Designing a minibinder for Ceratina calcarata pheromone-binding protein Gp-9-like

The target is pheromone-binding protein Gp-9-like isoform X1 from Ceratina calcarata.

Target sequence: MIASLTEMWSIPRNEVEVCTGQTKVTYDDFMLFVDVIQSEGENNDTVRKASCTLACCAQAQGTMSGTNINMAAVHNLITNSSAPHVVKPRLHIAVDTCAELVKNINDGCDKFLQFIMCVCDDKWKITSY

Starting binder: MSYEELIEEAKEMLRQMRERMKNADKSEFSGYDIFEIFQLFLLFFIVARIYEDLGEDGSDEDLEEVIRYFEKIASRLREIINQ

Folding the sequences together gives this model.
Amino acid sequence: MIASLTEMWSIPRNEVEVCTGQTKVTYDDFMLFVDVIQSEGENNDTVRKASCTLACCAQAQGTMSGTNINMAAVHNLITNSSAPHVVKPRLHIAVDTCAELVKNINDGCDKFLQFIMCVCDDKWKITSY
Amino acid sequence: MSYEELIEEAKEMLRQMRERMKNADKSEFSGYDIFEIFQLFLLFFIVARIYEDLGEDGSDEDLEEVIRYFEKIASRLREIINQ
């Protein structure tokens, strides 16, 4: 997920609470997700509650529609964020690259998981050269 | 604060948050709080990778701007941890 401090304020609390209530996600579920990202592991089944929560929030925010990532919305979030000016161009490239890499995934939860893992991983920056 | 000091602070905050959440009453942290913590750590990891890449070609001014951004993320995480 491309997050900035301003993006956290743009999603109403009640909409986030709807998503966390629907998935029954817990803190432990999110910490498993962090562990998978840090270890570069790919264990989609153990992190599904967190992934579905992120996809639900992306849909509420308008960055995802069904299973399609709304790239115009994602780029607008990066542009309008408080991220440093040297970070924003790299984020713009990363999200374009990662959206292409996950385009054929048909499950929204899995697609968003792989999208975020791609952005957190440095795969997008080495493929250009 | 140096980049290395910020990374160590983030690792310590992650450890503190795991301990805090292990002992917390479920009502102490909303789903929104947990979501925000998660997003801030993800943002931290993404920006850390970018910072490492900049370190060879980045100006001091650019690197300082990224450090200030890390400090904002860390400050928000500390607020949530201590609520």

All structures and binding outcomes here are computed predictions, and none has been measured in an experiment.

R18Q, Y32L and Y69V in the binder are expected to lower affinity greatly compared with the parent, meaning the best design so far. In the parent, R18 forms a salt bridge with target D35, Y32 lies against target R13 and V16, and Y69 covers the target's S82 to P84 loop. The mutant cannot be placed reliably, perhaps because it alters a contact on all three helices at once.

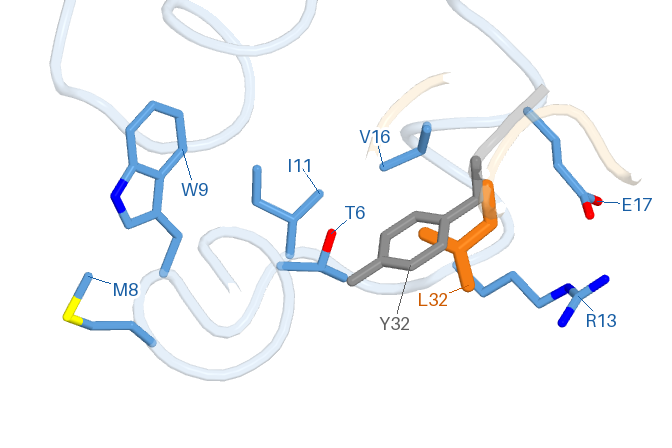
Binder Y32L near target R13, V16 and E17, with the old side chain gray, the new one orange and target residues blue. In every panel, a dashed line is a polar contact in that particular model; some don't hold up in repeat predictions, and the text doesn't count them.

For M17W with R18F, predicted affinity is lower than the parent's. Binder M17 rested on target Y27, whereas W17 finds no lasting partner. F18 touches target M31 and V34 but cannot pair with D35 as the arginine did. The binder also shifts, suggesting that the two rings fit awkwardly together.

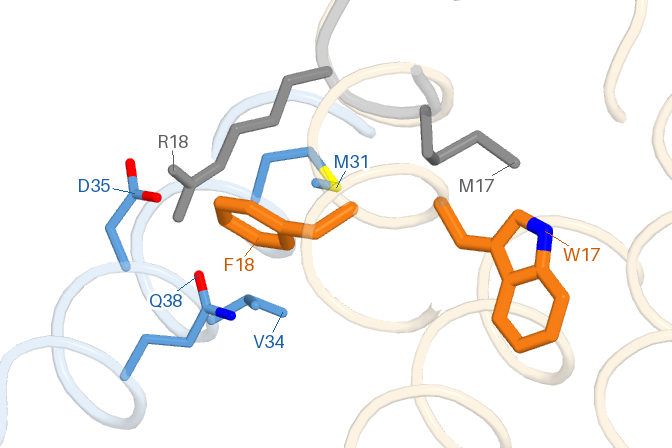
R18F and M17W near target M31, V34 and D35, with the old binder overlaid on the new pose.

Predicted binding for the D33Y, L43K mutant seems weaker than for the parent. Binder position 33 only grazes target R13 either way. Position 43 trades packing against target S4 for a hydrogen bond to the L5 backbone, which may not repay the cost of taking a lysine out of water.

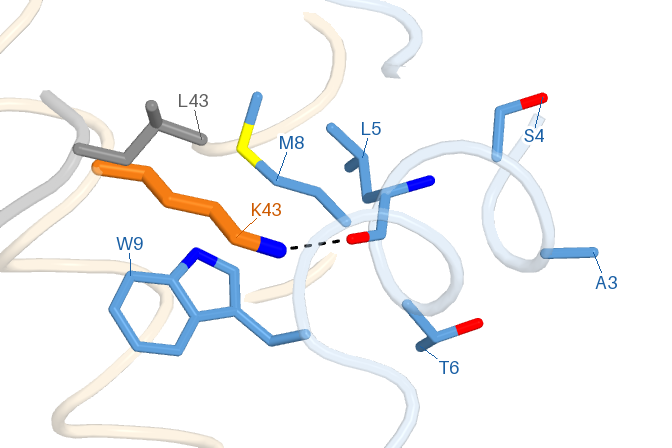
L43K beside target S4, L5 and M8.

K11R, F35V and D53E are expected to raise affinity, and this mutant becomes the parent. Binder F35 reached target M8, V16, L54 and C57, while the smaller V35 sits against V16 and F30. Binder position 53 switches its salt bridge from target K125 to R90, though it lies near the like-charged D122. R11 just brushes target Q38. Valine may fit this nonpolar patch more easily, but its contribution is not isolated.

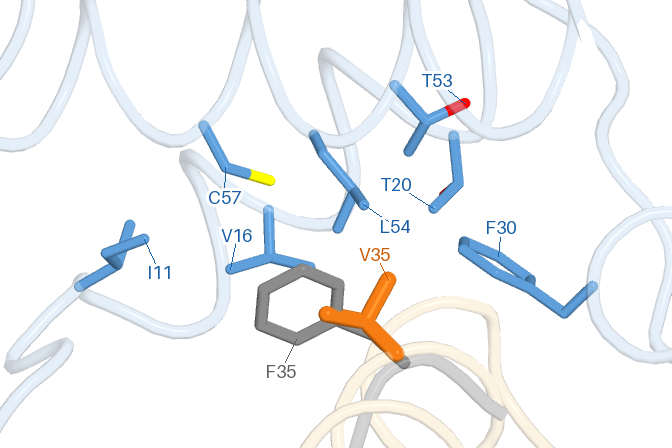
F35V among target V16, F30, L54 and C57.

With F38Q and V66Q, modelled affinity falls below the parent's. Binder F38 nestled among target F30, F33, V34 and L54, and glutamine keeps only the two phenylalanines. Position 66 meets target P84 before and after. Both changes put polar amides against nonpolar surfaces, a plausible reason for the drop.

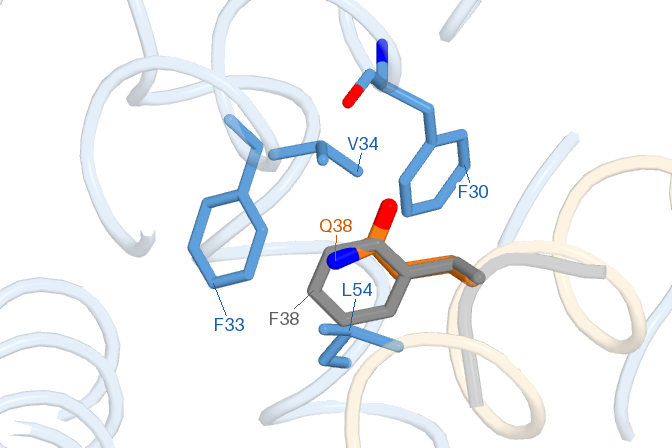
F38Q among target F30, F33, V34 and L54.

Computed binding for the R18K, S30N, D33E mutant looks weaker than for the parent. K18 pairs with target D35 but gives up the arginine's packing against Y27 and M31. N30 loses the serine's hydrogen bonds to target R13 and E17, and E33 makes no consistent contact. The new charge pairs, including binder K26 with target D28, apparently do not compensate.

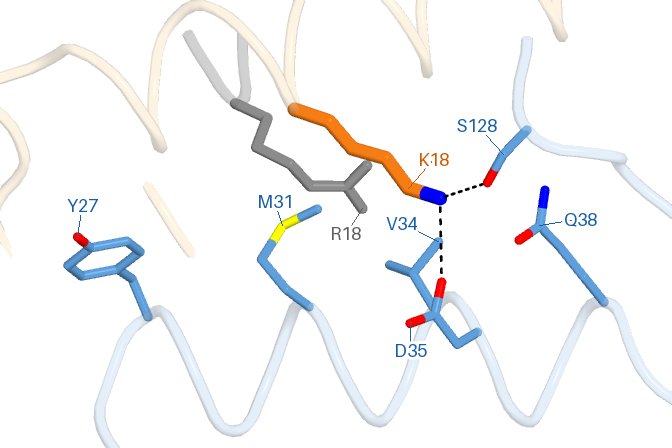
R18K near target Y27, M31 and D35.

I73V and E79M in the binder are expected to lower affinity. Position 73 skims target L5 with either side chain, and position 79 has no regular partner. Binder R18 loses contact with target Y27, but the contacts at the mutated sites do not explain the result.

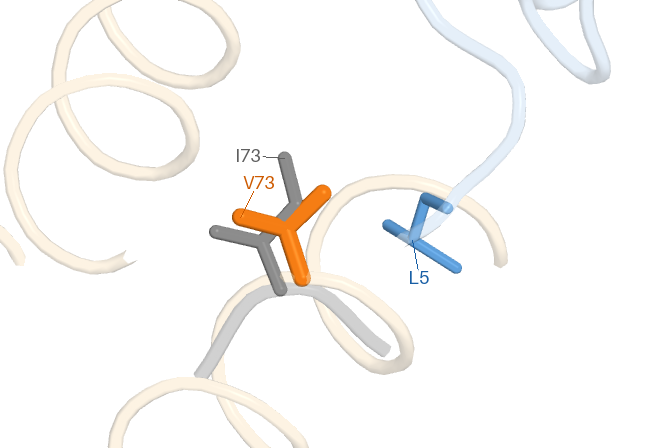
I73V next to target L5.

For F29L with R76I, predicted affinity is higher than the parent's, so both are carried forward. Binder L29 now leans on target Y27, where phenylalanine had no stable contact, and position 76 moves from target I2 to L5. Both aliphatic side chains plausibly suit these hydrophobic partners. Binder R18 also leaves target Y27 to touch V34 and hydrogen bond with Q38.

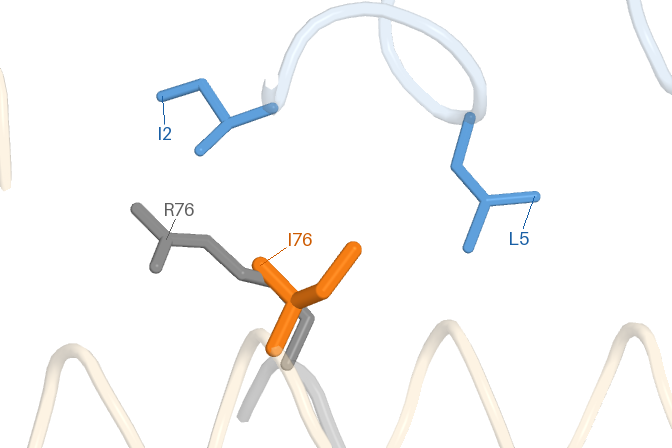
R76I beside target I2 and L5.

Predicted binding for the Y32H, I34Y mutant seems much weaker than for the parent. H32 keeps target R13 and V16, adding a hydrogen bond to R13 but losing E17. Y34 keeps target Y27 and F30 and adds T26. Nearby, binder F38 moves from target Y27 and M31 toward F33 and L54. The bulkier Y34 may unsettle the helix, though these contacts hardly explain so large a drop.

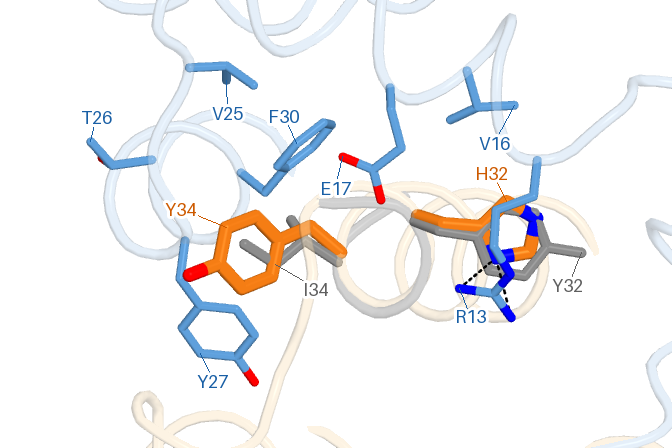
Y32H and I34Y near target R13, V16, Y27 and F30.

F41D, E53G and I76V are expected to reduce affinity. Binder F41 lay against target V34 and Q38, which aspartate scarcely reaches. Position 53 goes from grazing target R90 to grazing K125 and I126, while V76 keeps target L5 and adds I2. Losing the aromatic surface and putting a flexible glycine in a helix are both plausible costs.

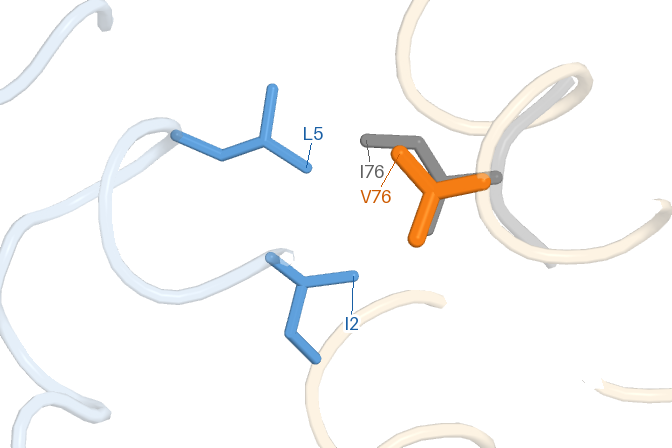
I76V beside target I2 and L5.

With F45L, I46A and I50A, modelled affinity is higher, making this the new parent. Binder position 45 leaves target I37 and Q38, keeps C120 and gains T127. A46 only skims target V119 and C120, where isoleucine packed, and A50 retains target V87 and L91 but not R90.

Meanwhile, the binder's first helix picks up the target's C-terminal tail: I7 and A10 meet target I126, and R11 hydrogen bonds to the target K125 backbone. Trimming the three side chains may make room for this arrangement, outweighing the lost salt bridge between binder R49 and target D121.

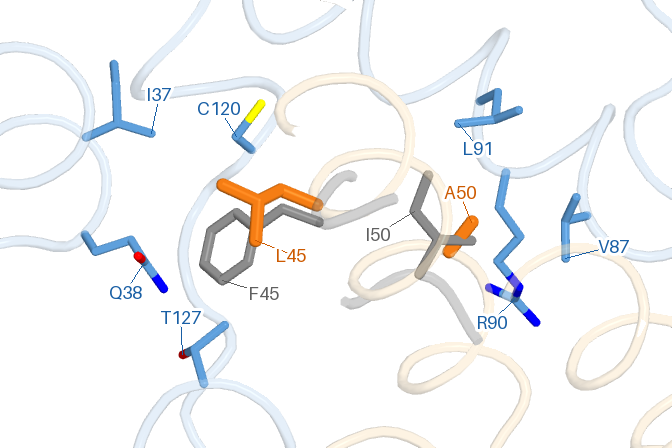
I50A and F45L near target V87, L91, C120 and T127.

Computed binding for the R18H, M21A, A48K mutant appears weaker than for the parent. Binder R18 bridged to target D35 and E40 and engaged V34 and Q38, but the shorter histidine manages only a hydrogen bond to D35. A21 preserves the methionine's contacts. Position 48 exchanges target I126 for a salt bridge with D122, and binder I7, A10 and R11 lose contacts with the tail.

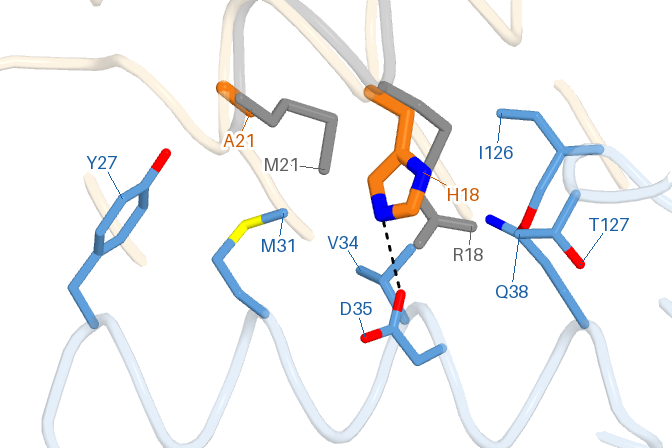
R18H and M21A near target Y27, M31, D35 and Q38.

K22D, L45M and V47M are expected to lower affinity sharply. Locally there are gains, as D22 hydrogen bonds to target Y27 and M47 reaches target P84 and V87. However, position 45 leaves target C120 and T127 for V34, I37 and Q38, and the first helix again loses tail contacts. The added bulk may be incompatible with holding the tail.

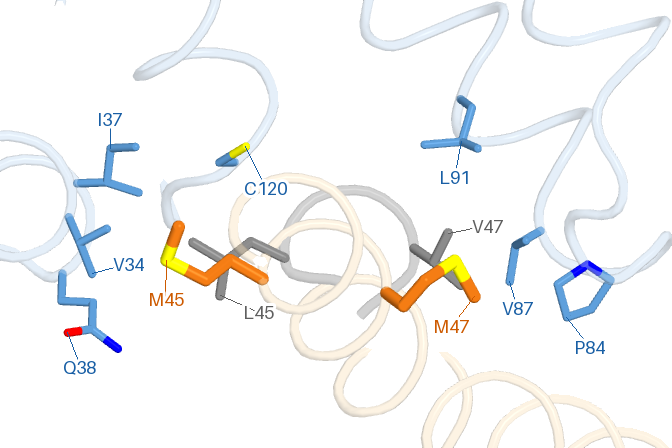
L45M and V47M near target I37, Q38, P84 and V87.

For L45M, A46L and E53L, predicted affinity is below the parent's. M45 gains target I37 and Q38 at the expense of T127, L46 settles against target L91 and V119, and position 53 stays on target R90. The same tail contacts disappear, supporting the idea that this stretch of the second helix needs to stay slim.

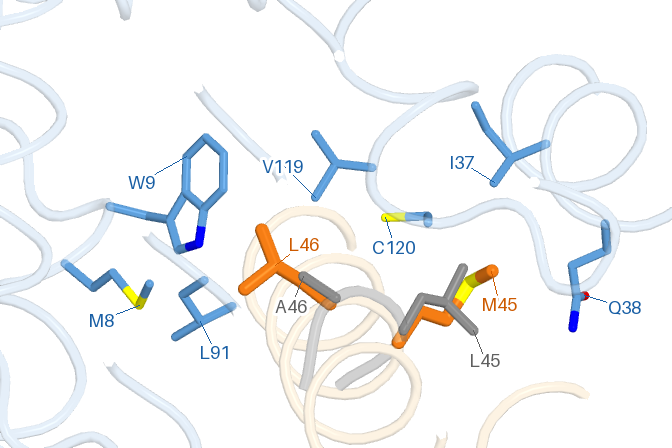
L45M and A46L near target I37, Q38, L91 and V119.

Modelled binding for the I37V, F38D, A48V mutant seems far weaker than for the parent. Binder F38 spanned target Y27, F30, M31 and V34, whereas D38 puts a charge against F30 and F33, probably at a steep desolvation cost. V48 loses the alanine's contact with target I126, and first-helix tail contacts go too. Position 37 remains marginal.

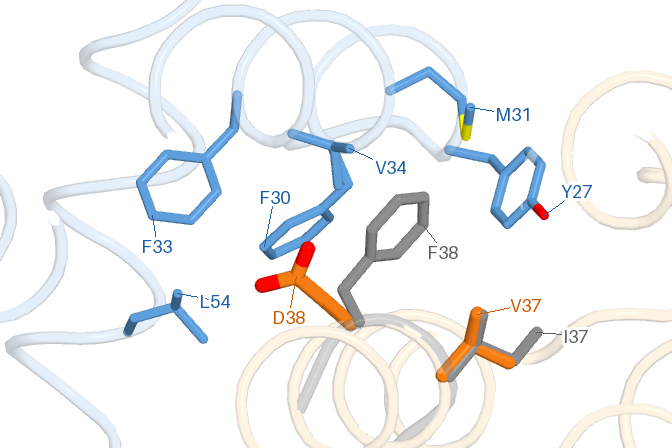
F38D and I37V near target Y27, F30, F33 and V34.

L29S, E65H and K72A in the binder are expected to cut affinity severely. The original side chains rested on target Y27, P84 and L5, respectively. Disturbing three separate patches may be too much, but with no dependable placement for the mutant, its new contacts cannot be read.

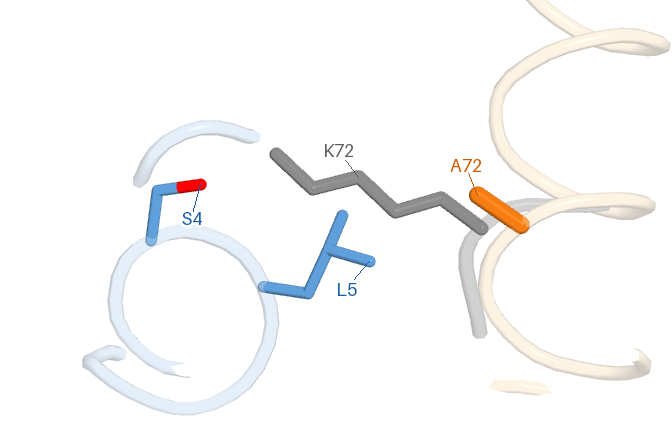
K72A beside target S4 and L5.

With R18L, K26I and A50Y, computed affinity is lower than the parent's. L18 touches target Q38, I126 and Y129 but forfeits the salt bridges to D35 and E40. I26 keeps target Y27 and loses the bridge to D28. Y50 reaches target R90 and A94, while binder A10 and R11 move from target I126 to W124. The new packing apparently cannot replace what is lost along the acidic patch.

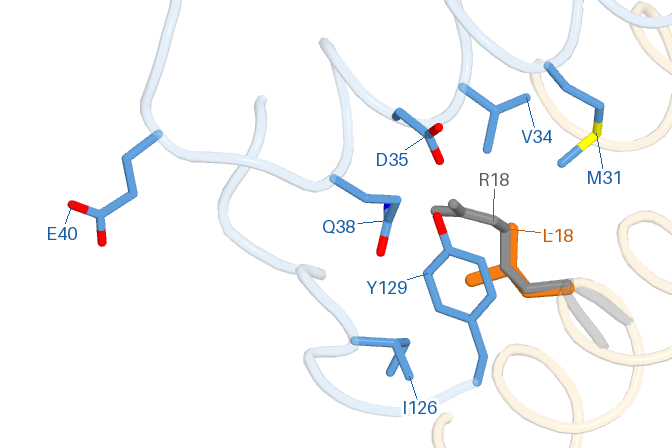
R18L near target D35, Q38, E40, I126 and Y129.

Predicted binding for the K26Y, Y32E, D62E mutant seems about level with the parent, which is retained. Y26 keeps target Y27 but loses the D28 salt bridge, while E32 gains a bridge to target R13 and still touches V16. Position 62 stays on target V86. The gain and loss may simply cancel.

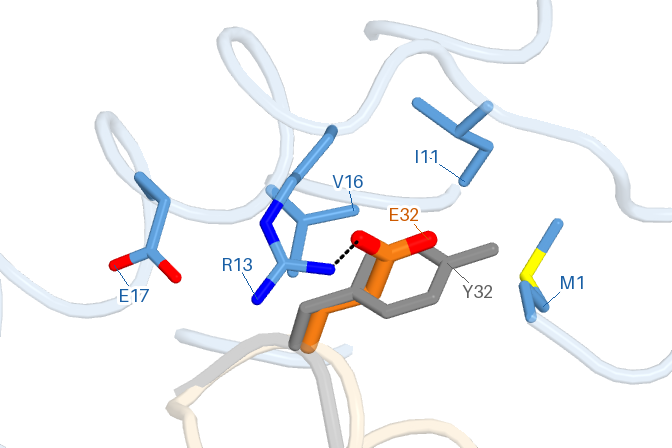
Y32E near target R13, V16 and E17.

The best design overall carries K11R, F29L, F35V, F45L, I46A, I50A, D53E and R76I. It is predicted to bind far better than the starting binder, with a confidently modelled interface.

Final binder: MSYEELIEEAREMLRQMRERMKNADKSELSGYDIVEIFQLFLLFLAVARAYEELGEDGSDEDLEEVIRYFEKIASILREIINQ

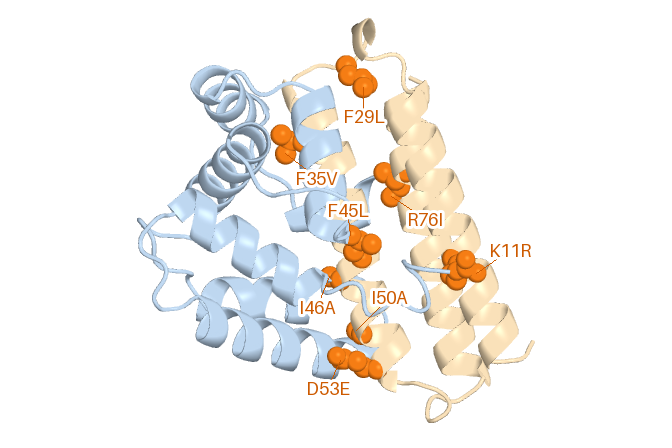
The final complex, with the target pale blue, the binder pale orange and the mutated side chains as orange spheres.

The predictions favor a hydrophobic face on the binder's second helix, with I34, V35, F38, F41 and L42 covering the target's Y27 to Q38 region. Keep the aromatic rings at 38 and 41, since every mutant with a polar replacement there fared worse. Further along, they favor modest size: leucine at 45 and alanines at 46, 48 and 50, which appear to let binder I7, A10 and R11 hold the target's tail at K125 and I126.

Around that core, they favor arginine at binder 18 facing target D35 and E40, serine at 30 hydrogen bonding to target R13, and nonpolar packing from L29 on target Y27, Y69 on target P84 and I76 on target I2 and L5. Avoid putting charge into the hydrophobic core, or adding bulk that gains a local contact while displacing the tail. Because the mutations came in groups, these preferences are firmer for the combinations than for any single residue.